Nanobody design against a periplasmic heavy metal sensor

The target was a periplasmic heavy metal sensor from Caldithrix sp. Its site was a mostly helical surface with an adjoining loop, mixing hydrophobic residues with many arginines.

Target sequence: MRISNSVLKHTGLCCTIILFTLVGTILGQPRRRTLPDSSEIGVMVDTLAANLTLSDSVKSKVNRVYFASFTELKKELGGNRDDFRAMRNIRREITEKREKDTMALLNDKQKKAFTKIIEKRHNQMRERMKERRRQF

Starting nanobody: QVQLQESGGGLVQAGGSLRLSCAASGRISSDDVMAWFRQTPGKEREFVAAINLGGDTTLYADSVKGRLTISRGNAKNTVSLQMNVLKPDDTAVYYCAAKSDDADDPQYYWGQGTQVTVSS

Backbone model:
Amino acid sequence: MRISNSVLKHTGLCCTIILFTLVGTILGQPRRRTLPDSSEIGVMVDTLAANLTLSDSVKSKVNRVYFASFTELKKELGGNRDDFRAMRNIRREITEKREKDTMALLNDKQKKAFTKIIEKRHNQMRERMKERRRQF
Amino acid sequence: QVQLQESGGGLVQAGGSLRLSCAASGRISSDDVMAWFRQTPGKEREFVAAINLGGDTTLYADSVKGRLTISRGNAKNTVSLQMNVLKPDDTAVYYCAAKSDDADDPQYYWGQGTQVTVSS
């Protein structure tokens, strides 16, 4: 066997790691996550706060919006694993709600900046879809 | 699919310097960051630094401000972490992370990590 695979091991399970990480440490162990953990959510919020020059008060509110949003996503994905179209739609709806709830916390200057970020994300998504069509 | 590869780790004496690099393949978000995290055994990953590829925004953890510098690398989708005045507490596996350009994909993609060891 030329490649060993890590099973996504944990949150905290260590007892099976020995066997399947042996070769993985040499070849590298791919990390597979469907959802960000708390530290990754924190990076998202810290990044947005820096880009929008948020006060600590507004940043704290945005942080609550982001944690609630990903908690809801985790709940919804746990119930709908068999339908990839439904999963994609759920991810999109929750993302759009998170963006809307975040926008409501911003002043006019910050709203303009956040709108540019959202528009840029949408443009990237359109280019991604064009690229997929050309490959087929 | 985004894949990341870290390099530049090693053993260095306290007060020394190292430069880490990370290259991402695939389509990554230009409005989000490439980030460095670190992890010691038995602890959760700790944010270190991040840089927005589409702009000039950088972020640093308080514990590394003034000592570590994140910058864009020479190649597309590449970042570097210049580490100066290293302390034994900086000993960890350093991971690079990025997000794809798919706004509906909320996950971060991670490299395999590179070990940094700072001896006293």

Every structure here was predicted, and binding outcomes were inferred from those models without any measurement. Numbering is sequential along each chain, not by an antibody scheme. All swaps were in the nanobody, and each variant was compared with the parent sequence, the best design up to that point.

D101N + D102Y gave a large predicted loss. In CDR3, D101 had formed a salt bridge with target R128 and rested against Q124, while D102 only grazed target M125 and R128. No reliable pose emerged. Removing two acids beside a basic helix was a plausible cause, though their effects could not be separated.

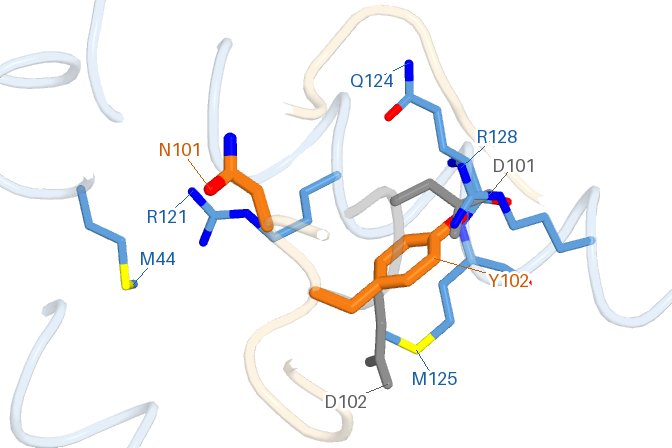
D101N + D102Y near target R121, Q124 and R128, with old side chains gray, new ones orange and target residues blue. Only one of the repeated predictions is pictured each time, with dashes for its possible hydrogen bonds; the discussion ignores those that don't recur across predictions.

S30D + D104M ranked far lower. S30 in CDR1 had hydrogen-bonded to target Q124, and D104 in CDR3 had lain against target R92. The variant could not be placed with confidence, so either change might have been responsible.

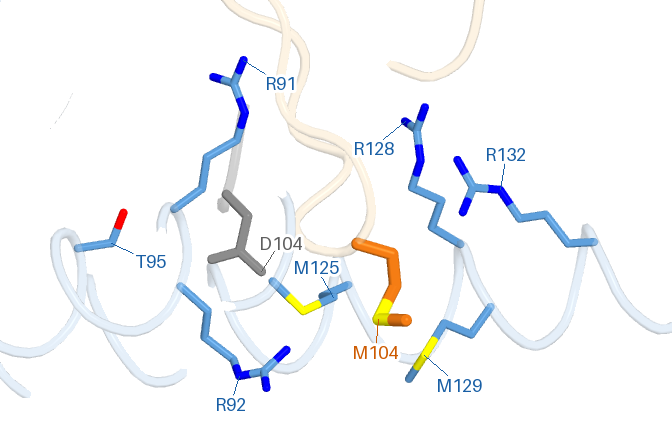
D104M laid onto the parent pose, near target R91, R92 and M125.

S29F + D31G was strongly disfavored by the calculation. In CDR1, S29 had only brushed target Q124, but D31 had contacted target I117 and paired with K120. Glycine could supply neither side-chain interaction, which may have mattered, but the new pose was too uncertain to tell.

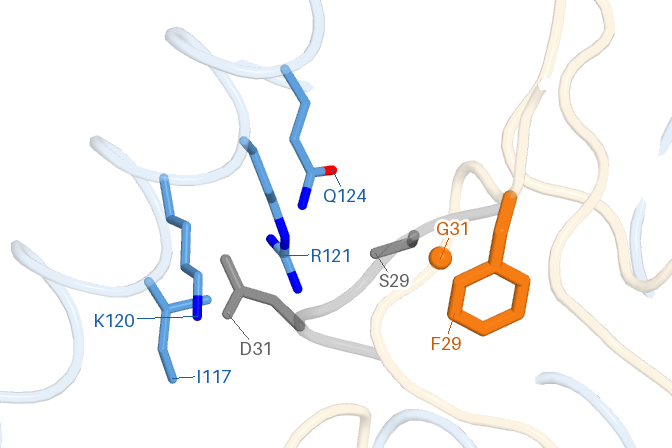
S29F + D31G laid onto the parent pose, near target I117, K120 and Q124.

With D104W + Q107S, predicted binding was sharply reduced. D104 had adjoined target R92, and Q107 in CDR3 had leaned on the target loop at R33 and T34. Losing an acid near arginine or shortening the loop contact could have been costly, but there was no dependable model to inspect.

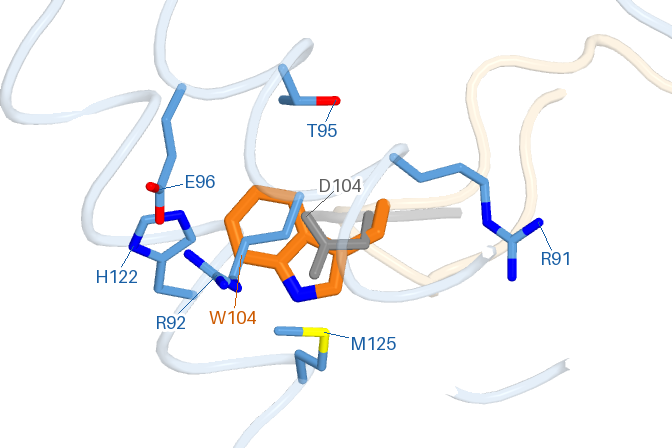
D104W among target R91, R92, T95 and M125.

V33N + D104A underperformed in silico. V33 in CDR1 had packed against target T47, whereas N33 hydrogen-bonded to target N51. A104 traded the contact with target R92 for a backbone hydrogen bond to target R33. The nanobody shifted and framework R45 lost its salt bridge to target D37, so the new bonds apparently did not cover the losses.

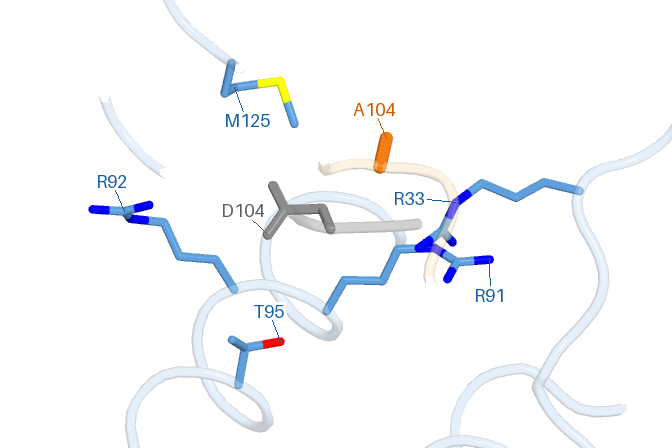
D104A with target R33, R91 and R92.

D101V + Y108R produced a large predicted loss. The swaps removed the acid paired with target R128 and the CDR3 ring lying on target E40 and M44. Both made the loop more positive against a basic site, a possible explanation that the unresolved pose could not confirm.

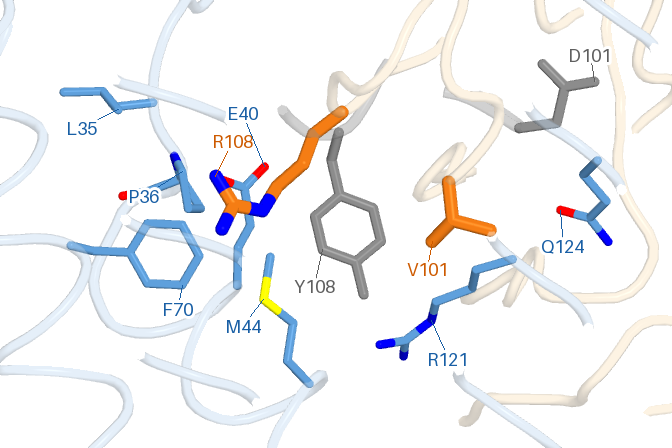
D101V + Y108R laid onto the parent pose, near target E40, M44 and Q124.

P106A + Y108F ranked lower. P106 in CDR3 had nestled against target L35, F70 and L73. Alanine offered less hydrophobic surface and rigidity, while phenylalanine removed a hydroxyl from the ring beside target E40. Without a trustworthy pose, the cause remained open.

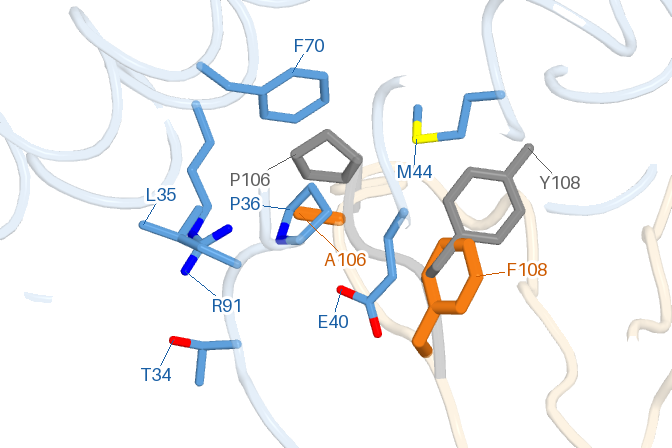
P106A + Y108F near target L35, E40, M44 and F70.

The calculation strongly disfavored S30T + S100R. Threonine added a methyl to the CDR1 residue bonded to target Q124, and arginine replaced a CDR3 serine that had skimmed target R128. Crowding or repulsion was conceivable, but no convincing complex was obtained. The starting nanobody remained the parent sequence.

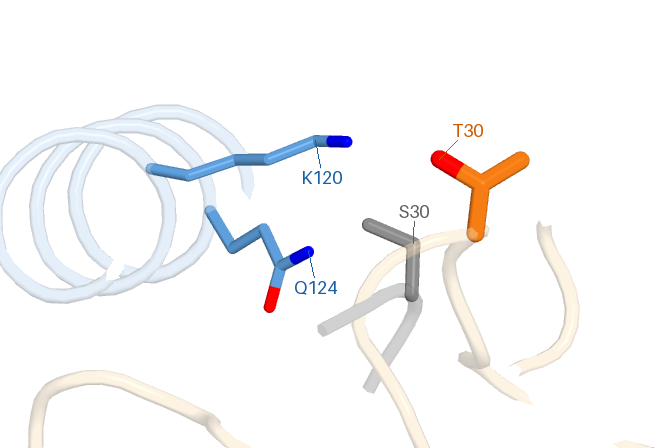
S30T laid onto the parent pose, beside target K120 and Q124.

K99I + Y108T gave a large predicted gain. In CDR3, K99 had touched target M44, whereas I99 packed against target E40 and V43. The smaller T108 gave up target M44, hydrogen-bonded to E40 and paired backbone to backbone with T34. As the pose shifted, binder D101 exchanged its salt bridge with target R128 for one with R98, and reached M44 and R121. Together the swaps seemed to let CDR3 seat better, and both were carried forward.

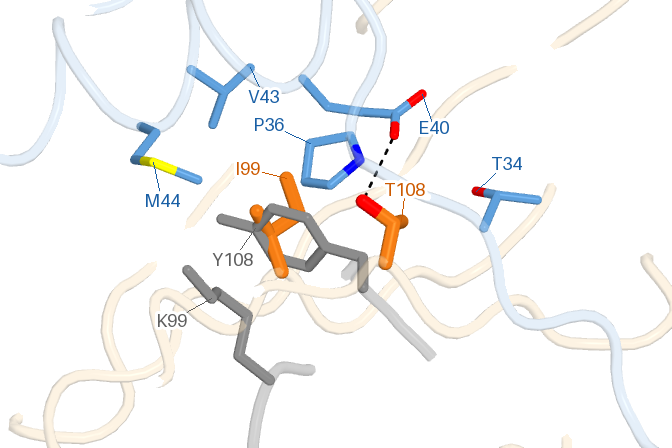
K99I + Y108T with target T34, E40, V43 and M44.

S29Q + Q107Y improved predicted binding. The longer Q29 hydrogen-bonded to target R128 instead of Q124. Q107 had touched only target R33, while Y107 extended along R33, T34 and L35, perhaps helped by its broad ring. Binder D31 also switched its salt bridge from target K120 to R121. This variant became the parent sequence.

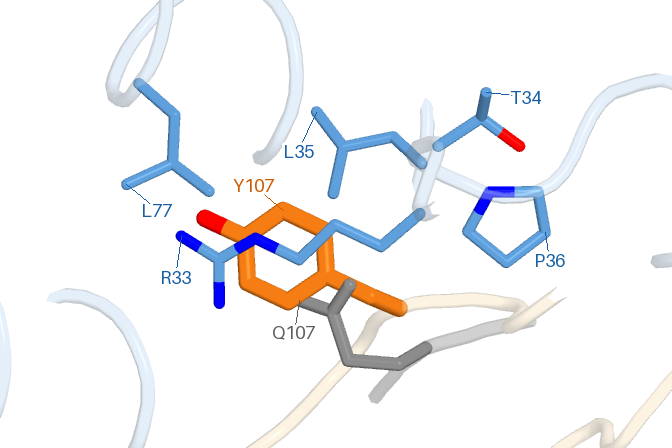
Q107Y beside target R33, T34 and L35.

T57V + Y107R outperformed the parent sequence in silico. In CDR2, T57 had contacted target T47, and valine added A50 and N51, consistent with a methyl suiting that helical face. R107 retained packing only with target R33 and sat close to the positive charges of R33 and R91, so its contacts did not explain the gain. Elsewhere, binder N52 gained a hydrogen bond to target N51, and binder A103 settled against target R121. Both swaps were kept.

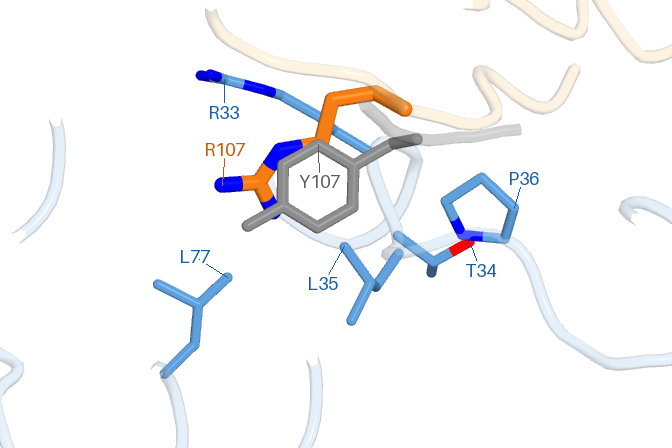
Y107R beside target R33, T34 and L35.

Q29F + D104L reduced predicted binding. Q29 had by then been resting on target Q124, and phenylalanine added E127 and R128. L104 kept a backbone hydrogen bond to target R91 but could not reproduce the aspartate's salt bridge with R92. That loss, with the broken bond between binder N52 and target N51, may have outweighed the extra packing.

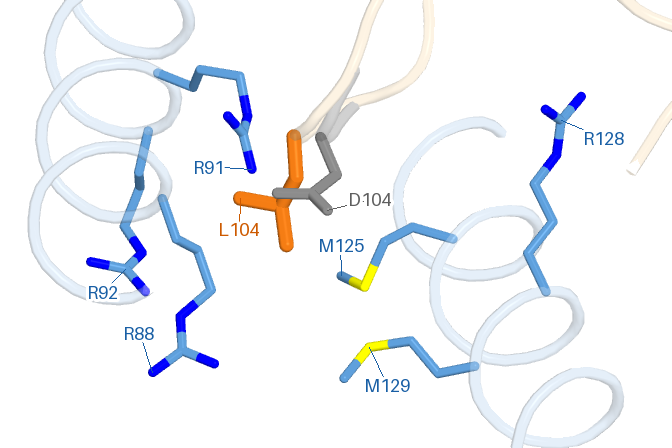
D104L among target R88, R91, R92 and M125.

Q29K + I99F ranked far lower. Lysine put a positive charge near target Q124 on a basic helix, and phenylalanine was possibly too bulky for the space isoleucine had occupied against target E40 and V43. The placement was too doubtful to distinguish these ideas.

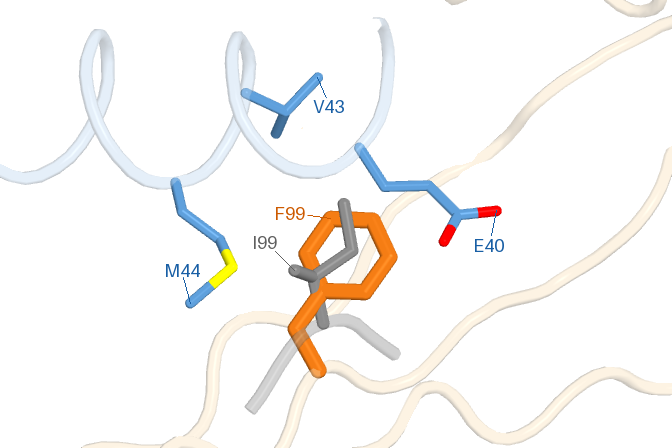
I99F near target E40, V43 and M44.

R27G + A103G was disfavored by the calculation. R27 in CDR1 had paired with target E131 and lain against R128 despite their like charges, while G27 made no lasting contact. In CDR3, G103 exchanged alanine's packing against target R121, H122 and M125 for a backbone hydrogen bond to T95. Either missing side chain could have accounted for the drop.

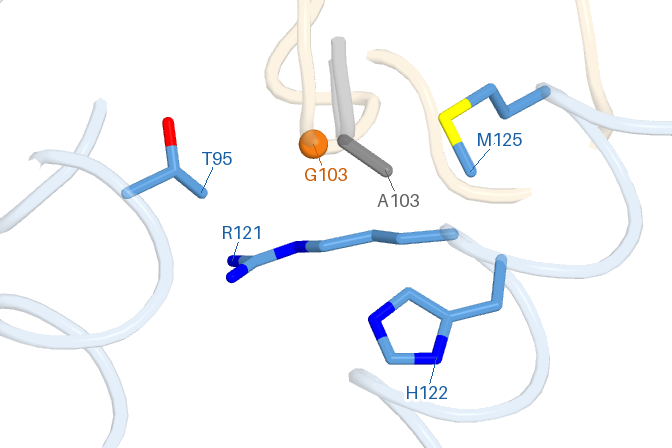
A103G with target T95, R121, H122 and M125.

V57T + A103G brought a predicted loss. T57 hydrogen-bonded to target N51 in place of valine's broader packing. G103 again turned to target T95, and binder D104 lost its salt bridge with target R92. Small nonpolar contacts seemed worth more here than the replacement hydrogen bonds, although neither swap was tested alone.

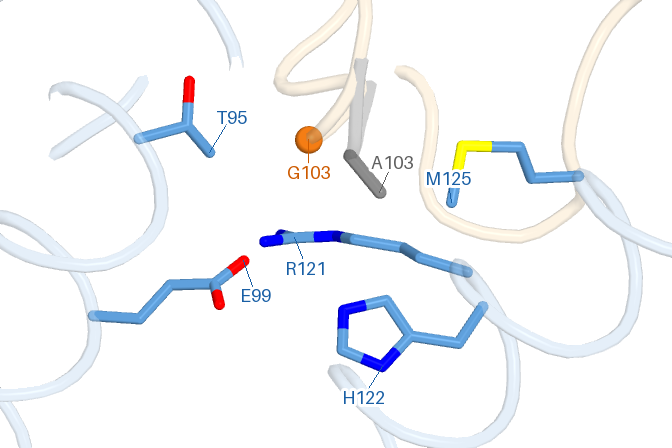
A103G with target T95, E99, R121 and M125.

D101V + Y109R underperformed in silico. D101 had formed salt bridges with target R98 and R121 and a hydrogen bond to Y66. Valine lost these in a shifted pose, though it still packed against target M44 and R121 and made a backbone hydrogen bond to R98. In CDR3, R109 kept tyrosine's contact with target R33 but brought a like charge close. Both changes plausibly worsened the charge match.

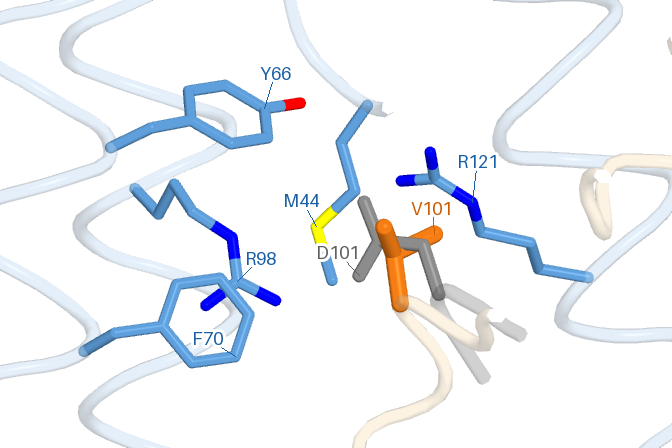
D101V among target M44, Y66, R98 and R121.

The best design overall carried S29Q + T57V + K99I + Q107R + Y108T. It ranked far higher than the start and had a confidently predicted interface.

Final nanobody: QVQLQESGGGLVQAGGSLRLSCAASGRIQSDDVMAWFRQTPGKEREFVAAINLGGDVTLYADSVKGRLTISRGNAKNTVSLQMNVLKPDDTAVYYCAAISDDADDPRTYWGQGTQVTVSS

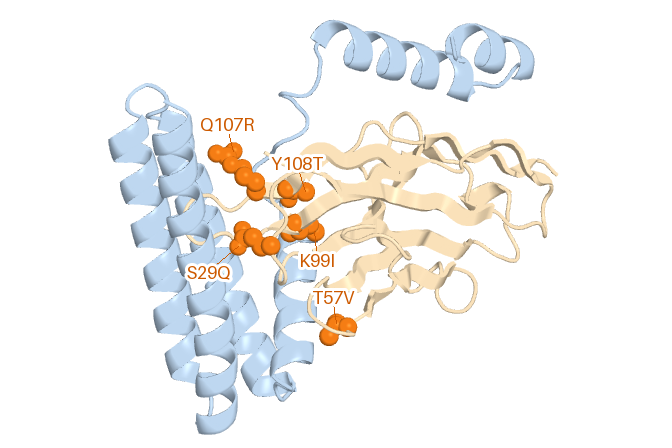
The whole final complex, with the target pale blue, the nanobody pale orange and side chains that differ from the start as orange spheres.

The predictions favored a binder whose CDR3 presented acids to the target's arginines: D101 to R98 and R121, D102 to R128, D104 to R92, and D105 to R33 and R91. Around these they favored compact side chains, with I99 against target E40 and V43, T108 bonded to target E40 and T34, A103 against target H122 and M125, and P106 on target F70. Outside CDR3, binder D31 paired with target R121, while the nonpolar V33, V57 and L59 covered the helix around target T47.

The calculation disfavored variants that removed interface acids, put glycine at contact positions or placed an aromatic ring at binder position 99. Added positive residues usually accompanied losses, with binder R107 the exception. Because the swaps came in pairs, these preferences were better supported as a pattern than at any single position.